Changes to a three-helix minibinder against the endonuclease YncB

The target is YncB, a thermonuclease-family endonuclease from Betaproteobacteria; the sequence shown may be one domain of it: MPHFNSALKFTLGALCVLYLSAAQAASFSGKVVGIADGDTLTVLTASKKQHRIRLAEIDAPENAQPFGSKSKQSFSDLCFGKEAEITPLVRDRYQRIVARVKCAGVDVNSEQVNRGMAWVYRRYAKDHDLYVLEHGAKAEKRGLWADSSPTPPWQWRKNSNVRQV
The binder is an 88-residue minibinder, and its starting sequence was: NEEEERMASIIFLASILEELQDMKEAGDLDEEALLFMLSMGLGDLEERAEESPLSELEKEFVEKFKEFARYFGEKTGNPEFEELLEEN

Co-folded model of the target and the binder:
Amino acid sequence: MPHFNSALKFTLGALCVLYLSAAQAASFSGKVVGIADGDTLTVLTASKKQHRIRLAEIDAPENAQPFGSKSKQSFSDLCFGKEAEITPLVRDRYQRIVARVKCAGVDVNSEQVNRGMAWVYRRYAKDHDLYVLEHGAKAEKRGLWADSSPTPPWQWRKNSNVRQV
Amino acid sequence: NEEEERMASIIFLASILEELQDMKEAGDLDEEALLFMLSMGLGDLEERAEESPLSELEKEFVEKFKEFARYFGEKTGNPEFEELLEEN
Repeated sequence: MPHFNSALKFTLGALCVLYLSAAQAASFSGKVVGIADGDTLTVLTASKKQHRIRLAEIDAPENAQPFGSKSKQSFSDLCFGKEAEITPLVRDRYQRIVARVKCAGVDVNSEQVNRGMAWVYRRYAKDHDLYVLEHGAKAEKRGLWADSSPTPPWQWRKNSNVRQV
Repeated sequence: NEEEERMASIIFLASILEELQDMKEAGDLDEEALLFMLSMGLGDLEERAEESPLSELEKEFVEKFKEFARYFGEKTGNPEFEELLEEN
């Protein structure tokens, strides 16, 4: 590939990315009024709109999966009834906002992984820090890693023919 | 620091290779996921190679990612997998 006018090519690409990123990355906040499972919550904004939020880059055990109730309880302890700051990335096919989330200042995407309450969603996740936290959780046998052979939720869904949540 | 970042990259790459191996063993041919993981792994290693010579472990990872790209390219018939093997 010729390395000629990288500034022009980079500027065109950067402008598109910056525009889309700014529009998608605008943070908003709300009170957490629902916890569906270990990686899905509902916030109520000041404008009285409810938003269903899916934590980006992690995958928690399903409610029916082993450790699912403990993962959900951990997320509830972190978030329920508290103010959440939502940094949206995309919407998924279920119209959920896929986001990084802080509850009362805590990065809950990271904290669920750190506690061993969720997997890094390896098929979609690029944040190296999440992988480091998961590695530490495995080494310390925290949460779901106390099981020597836990099943990833994406595999559980496939084996159980469960609709993706 | 640079050593922490290198270790984080190694942990990331190893985790991705593990998932690729699991998918191969399960016969899971989710092409979008496979292409994403291969692109991320090879891209991470390309960036590191631009900064400094790859370690022997990192070179082994490059070869493993290339093996997976060839394998899934053959299994799926999708030419995008071979496109990942091409260098500019």

Every structure and every binding outcome described here was computed; nothing was measured, so whether any of these designs really binds is unknown.

The site on the target combines a loop, Arg122 to Lys126, with helical residues His128, Tyr131, Val132, His135, Trp154, Gln155, Lys158 and Asn159. It is rich in positive charge but also offers aromatic surface. In the starting model, the binder's first helix supplied Ile11, Phe12, Ser15, Ile16, Glu19 and Met23. Glu19 formed salt bridges with target Arg122 and Arg123. Asp28, in the loop after that helix, paired with target Arg123 and Lys158, while Ala33, Phe36, Met37 and Met40 on the second helix covered Arg123, Tyr124 and Lys126. This design was the first baseline, and each mutant was compared with the best design so far.

The first mutant was F12Y+S15V+A33P+D44T. In the baseline, Phe12 lay against target His128 and Tyr131, Ser15 against Tyr131, and Ala33 against Arg123, while Asp44 only grazed His128. So here's how this mutant fared: it was predicted to bind much worse, and the baseline stayed. The model gave no reliable placement, so there were no new contacts to read, and the four mutations could not be told apart.

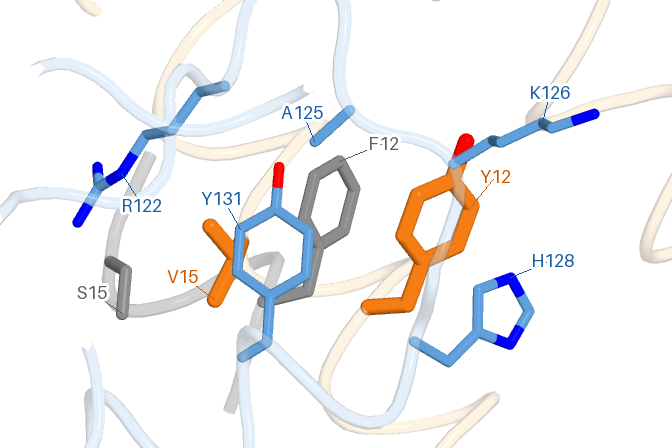
F12Y and S15V near target residues Arg122, Ala125, Lys126, His128 and Tyr131, with the old side chains gray, the new ones orange and the target's residues blue. Here and below, any dashes link polar atoms that lie close in one sampled model; the text follows the consensus of the predictions, so the two can differ.

I16E changed a first-helix residue whose nonpolar side chain sat against target Arg122 and Tyr131. Predicted affinity for I16E: severely compromised, so the baseline was kept. The mutant's position on the target could not be modelled with confidence. Glutamate might have been expected to suit Arg122, but the likelier story is that a charged group fitted poorly where a nonpolar one had been.

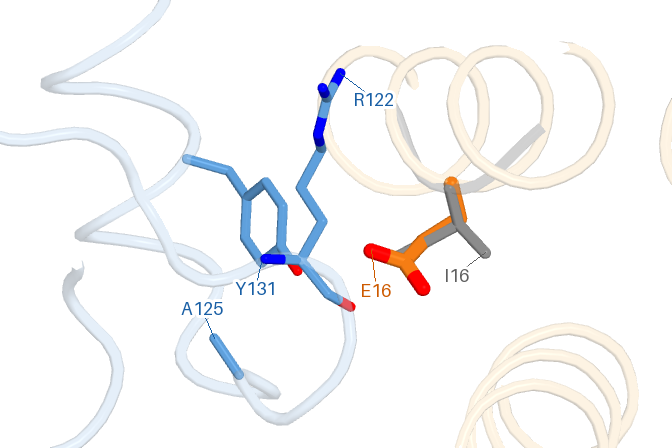
I16E laid onto the earlier design's pose, with target residues Arg122, Ala125 and Tyr131.

Next came A8H+S15N+A33W+M40R. Ala8 made slight contact with target His128 and Val132, Ser15 touched Tyr131, Ala33 touched Arg123, and Met40 covered Lys126. Together these mutations were predicted to weaken binding greatly, and the baseline did not change. No dependable interface was modelled. M40R set a positive charge near target Lys126, a plausible source of repulsion, but the other three mutations may have contributed as much or more.

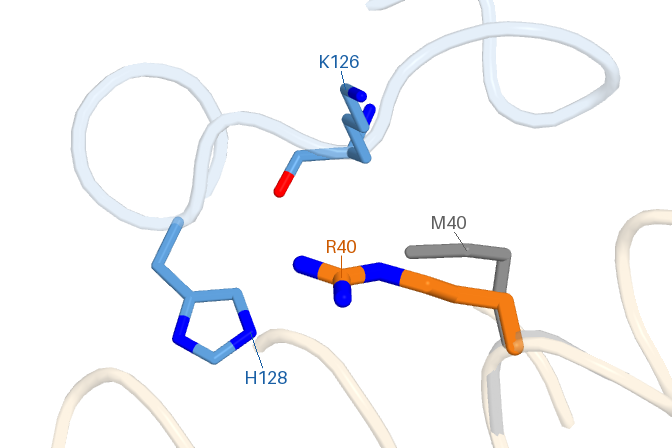
M40R laid onto the earlier design's pose, with target residues Lys126 and His128.

M37Q altered the second helix where Met37 rested on target Arg123. So here's the deal with M37Q: it was predicted to bind much worse, leaving the baseline in place. The modelled complex was too uncertain to give contacts. Glutamine is close to methionine in size but polar, so the loss probably reflects a need for a nonpolar side chain here.

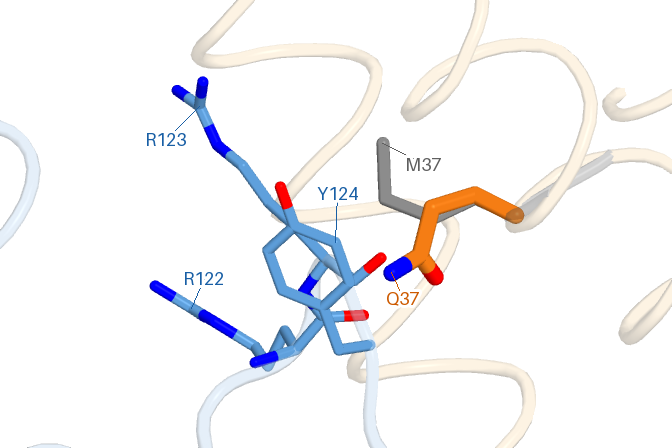
M37Q laid onto the earlier design's pose, with target residues Arg122, Arg123 and Tyr124.

F12L tested position 12 by itself, where Phe12 lay against target His128 and Tyr131. Predicted affinity for F12L: severely compromised, and the baseline stood. The model could not settle the mutant on the site. Leucine is nonpolar too, but it lacks a ring, which suggests that an aromatic group matters beside the histidine and tyrosine.

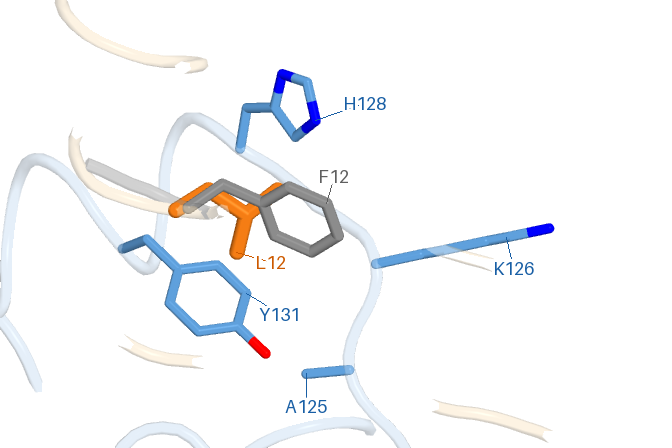
F12L laid onto the earlier design's pose, with target residues Ala125, Lys126, His128 and Tyr131.

D44T, taken alone, replaced a second-helix aspartate that only brushed target His128. The mutation was predicted to weaken binding, though less drastically than the single mutations before it, and the baseline was retained. Thr44 actually made fuller contact with His128, while Ile16 lost its contact with Arg122. Losing a negative charge near a basic surface may have cost more than the added contact returned.

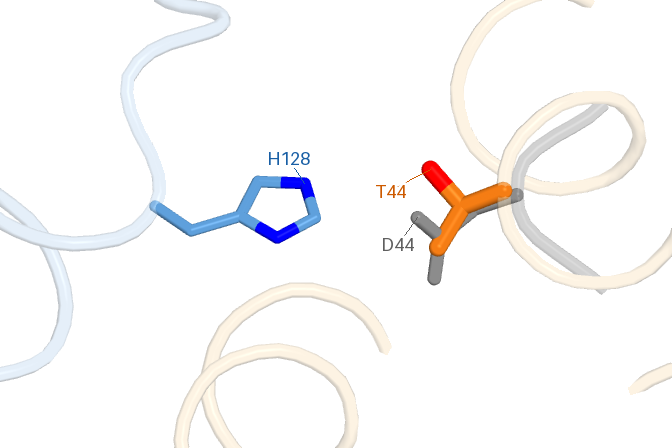
D44T beside target residue His128.

D28A removed the loop aspartate that formed salt bridges with target Arg123 and Lys158. So here's how D28A came out: it was predicted to bind much worse, so the baseline held. No trustworthy placement emerged. Alanine cannot form either salt bridge, and losing both is the probable reason.

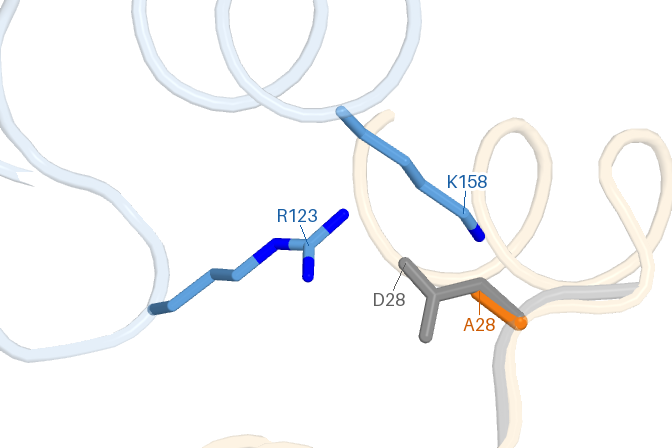
D28A laid onto the earlier design's pose, with target residues Arg123 and Lys158.

I11K changed a first-helix residue that covered target Tyr131 and His135. Predicted affinity for I11K: severely compromised, with the baseline unchanged. Again the modelled interface was not dependable. Lysine brought a positive charge to an already basic target and took away a compact nonpolar side chain; either effect could explain the loss.

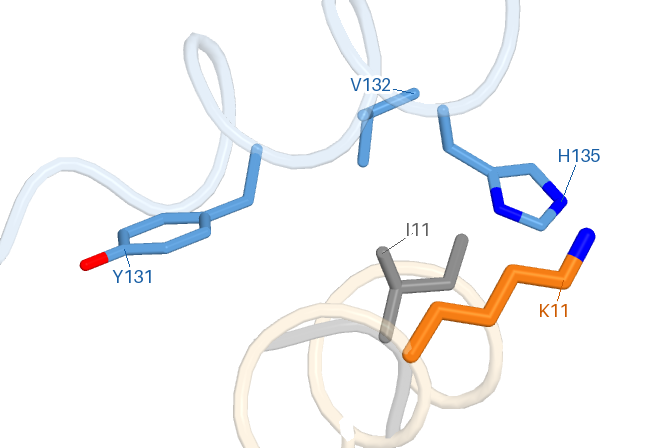
I11K laid onto the earlier design's pose, with target residues Tyr131, Val132 and His135.

I16Y+E19W+M23D+N88L changed three contact residues on the first helix and one residue at the chain's end. Ile16 touched target Arg122 and Tyr131, Glu19 had its salt bridges with Arg122 and Arg123, Met23 lay on Arg123, and Asn88 had no steady contact. The combination was predicted to weaken binding greatly, and the baseline remained. With no reliable pose, the contributions could not be separated, although E19W did remove the charge that paired with both arginines.

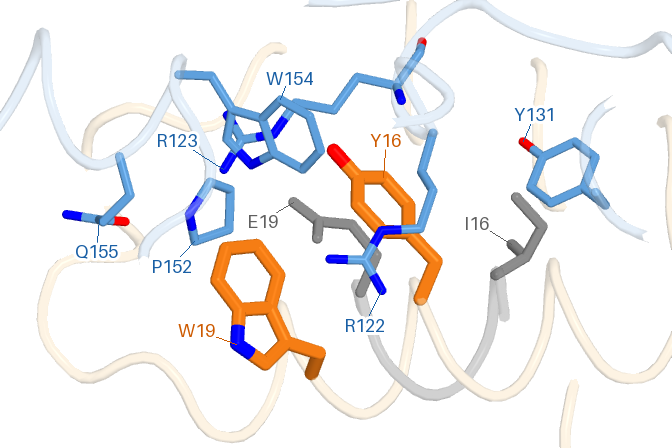
E19W and I16Y laid onto the earlier design's pose, with target residues Arg122, Arg123, Tyr131, Pro152, Trp154 and Gln155.

D22Y changed a first-helix aspartate that scarcely reached target Arg122. So here's the deal with D22Y: it was predicted to bind the target much better, and it became the new baseline. Tyr22 now lay against target Gln155, and Met37 gained contact with Arg122. The larger aromatic side chain probably paid for the lost charge by covering more of the target.

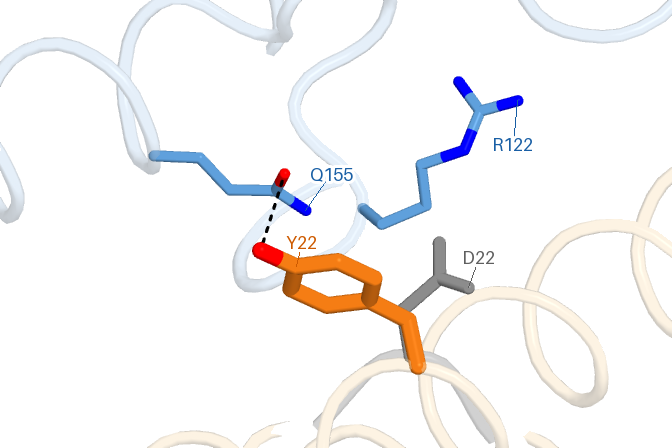
D22Y near target residues Arg122 and Gln155.

F12Y was then tried alone on the D22Y baseline, where Phe12 touched target His128 and Tyr131. Predicted affinity for F12Y: improved, so Tyr12 was carried forward with Tyr22. Tyr12 kept both contacts and added one with target Lys126. It retained the ring and added a hydroxyl, which may suit this partly polar patch.

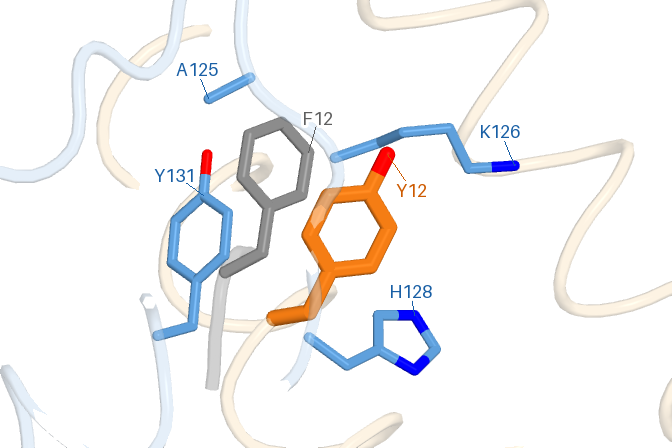
F12Y near target residues Ala125, Lys126, His128 and Tyr131.

A33P changed the second-helix alanine that lay against target Arg123. On its own, the mutation was predicted to leave binding about the same, so it was not carried forward. Pro33 still touched Arg123, and Glu19 gained packing contact with that same arginine. Both side chains are small and nonpolar, in keeping with the small effect.

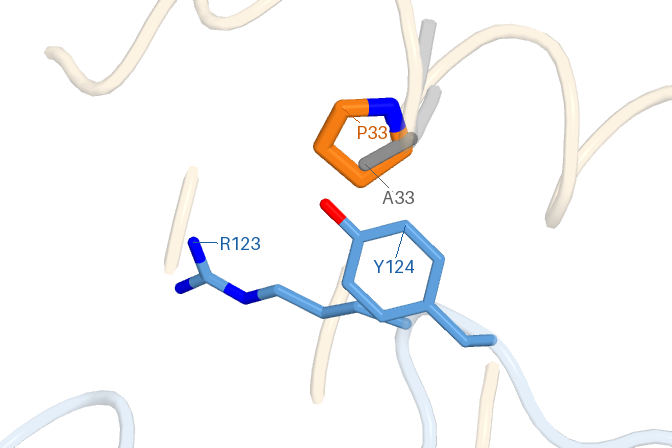
A33P near target residues Arg123 and Tyr124.

S15E placed an acid on the first helix where Ser15 had touched target Tyr131. So here's how S15E fared: it was predicted to bind much worse, and the baseline stayed. Glu15 did form salt bridges with target Arg122 and Lys138, but it also sat close to the target's Glu134. Tyr12 lost Lys126, Ile16 lost Arg122, and Phe36 lost Ala125. The new charge pairs apparently did not make up for that repulsion and the lost packing.

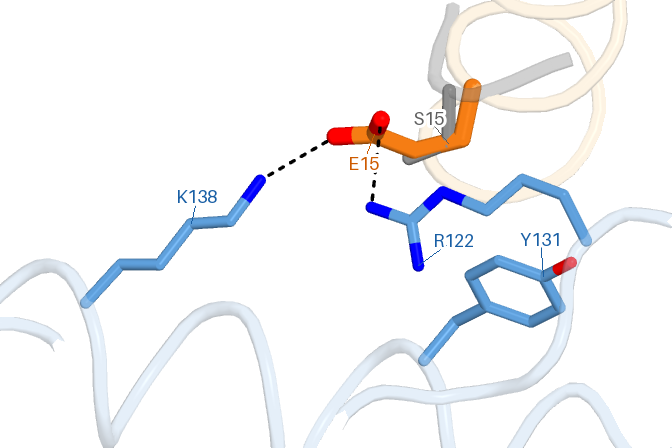
S15E near target residues Arg122, Tyr131 and Lys138.

Y12I+E19D+M23I+L35V came next. Tyr12 contacted target Lys126, His128 and Tyr131. Glu19 packed against Arg122 and Trp154, paired with Arg123 and hydrogen-bonded to Trp154 and Gln155. Met23 touched Arg123, and Leu35 had no steady contact. Predicted affinity for the mutant: severely compromised, so the baseline was kept. The pose was unreliable. Losing the ring at 12 and shortening the acid at 19 are both plausible causes, but neither was isolated.

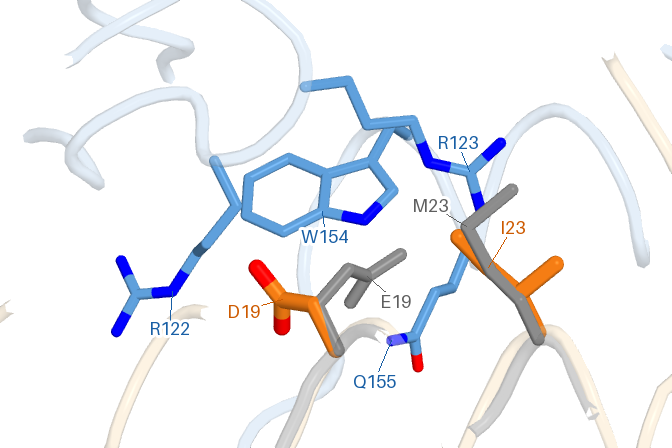
E19D and M23I laid onto the earlier design's pose, with target residues Arg122, Arg123, Trp154 and Gln155.

A33P+L35I+D44T+K64Q combined two mutations already seen with two at positions lacking steady contact. Ala33 lay on target Arg123, and Asp44 now hydrogen-bonded to His128. The set was predicted to weaken binding greatly, leaving the baseline as it was. Pro33 kept Arg123 and Glu19 gained contacts with both arginines, but Thr44 only skimmed His128. Tyr12 lost Lys126, while Ile16 and Met37 lost Arg122. D44T may have contributed, but the contacts do not settle how much.

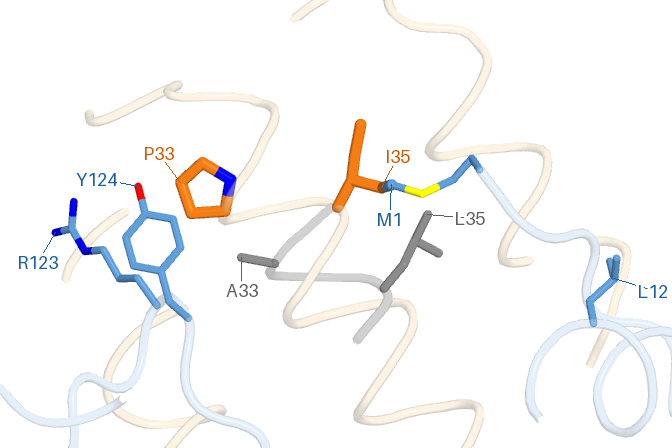
A33P and L35I, with target residues Met1, Leu12, Arg123 and Tyr124.

I11L+D30N+A33M+M37S affected Ile11, which covered target Tyr131 and His135; Asp30, which lightly touched Arg123; Ala33, on Arg123; and Met37, on Arg122 and Arg123. So here's the deal with this mutant: it was predicted to bind much worse, and the baseline stood. There was no reliable model of the new contacts. M37S swapped a long nonpolar side chain for a short polar one, a likely but unproven contributor.

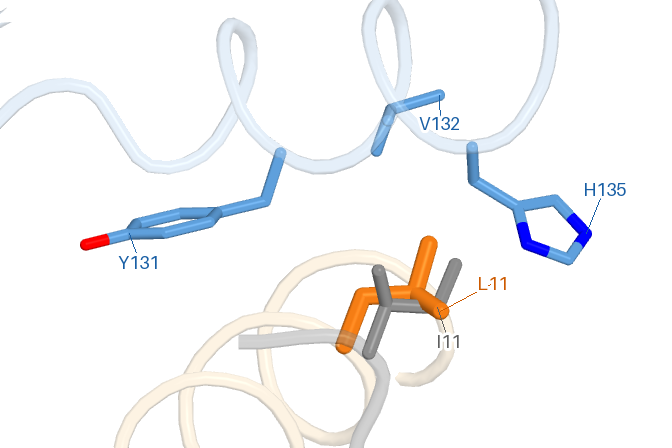
I11L near target residues Tyr131, Val132 and His135.

I16V+A33P+M40N+E51K changed Ile16, which touched target Arg122; Ala33, on Arg123; Met40, on Lys126; and Glu51, which had no steady contact. Predicted affinity for the mutant: improved, and all four mutations entered the baseline. Val16 only lightly touched Arg122 and Tyr131, while Pro33 and Asn40 kept their predecessors' contacts. Elsewhere, Ala8 gained His128, Ser15 gained Arg122 and Glu19 gained packing on Arg123. These gains may explain the result, but no single mutation can claim it.

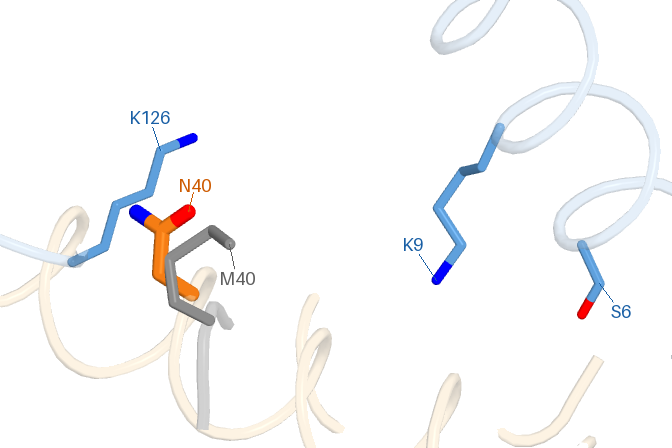
M40N near target residues Ser6, Lys9 and Lys126.

That mutant was the overall best, predicted to bind far better than the starting design. It carries F12Y, I16V, D22Y, A33P, M40N and E51K: NEEEERMASIIYLASVLEELQYMKEAGDLDEEPLLFMLSNGLGDLEERAEKSPLSELEKEFVEKFKEFARYFGEKTGNPEFEELLEEN

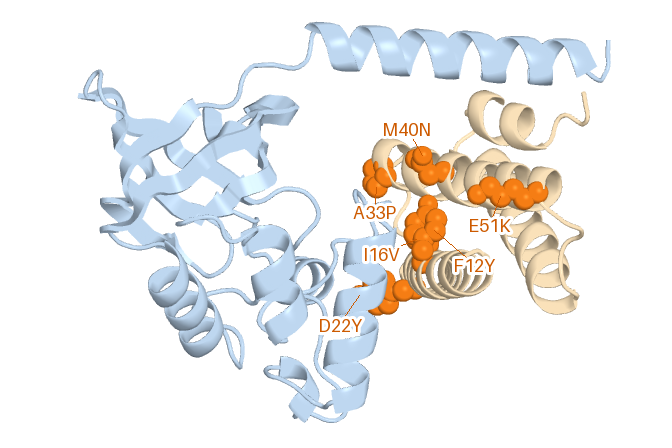
The whole final complex, with the target pale blue, the binder pale orange and the side chains that differ from the start shown as orange spheres.

Taken together, the predictions favor a binder that matches this target's basic loop with well-placed acids and its aromatic patch with rings and nonpolar side chains. Position 12 favors an aromatic residue, with tyrosine ahead of phenylalanine in the single comparison, and position 22 favors tyrosine over aspartate. Position 11 favors isoleucine over lysine; leucine there was tried only in a losing combination. Position 16 seems to want a modest nonpolar side chain, since glutamate was strongly disfavored and valine appeared in a winning set.

Aspartate at 28 looks important for pairing with target Arg123 and Lys158, and aspartate at 44 is favored near His128. Glu19 is best kept for its contacts with the arginines, Trp154 and Gln155, although its replacements were tested only alongside other mutations. Met37 should stay nonpolar, and Met23 is a reasonable residue to keep, though it was never tested alone. Position 33 accepts alanine or proline, and position 40 accepts asparagine within the best set.

What to avoid is acid added without regard to its neighbors: glutamate at 15 gained salt bridges yet was predicted to bind much worse. Lysine at 11 is also disfavored, and arginine at 40 is a doubtful choice beside target Lys126.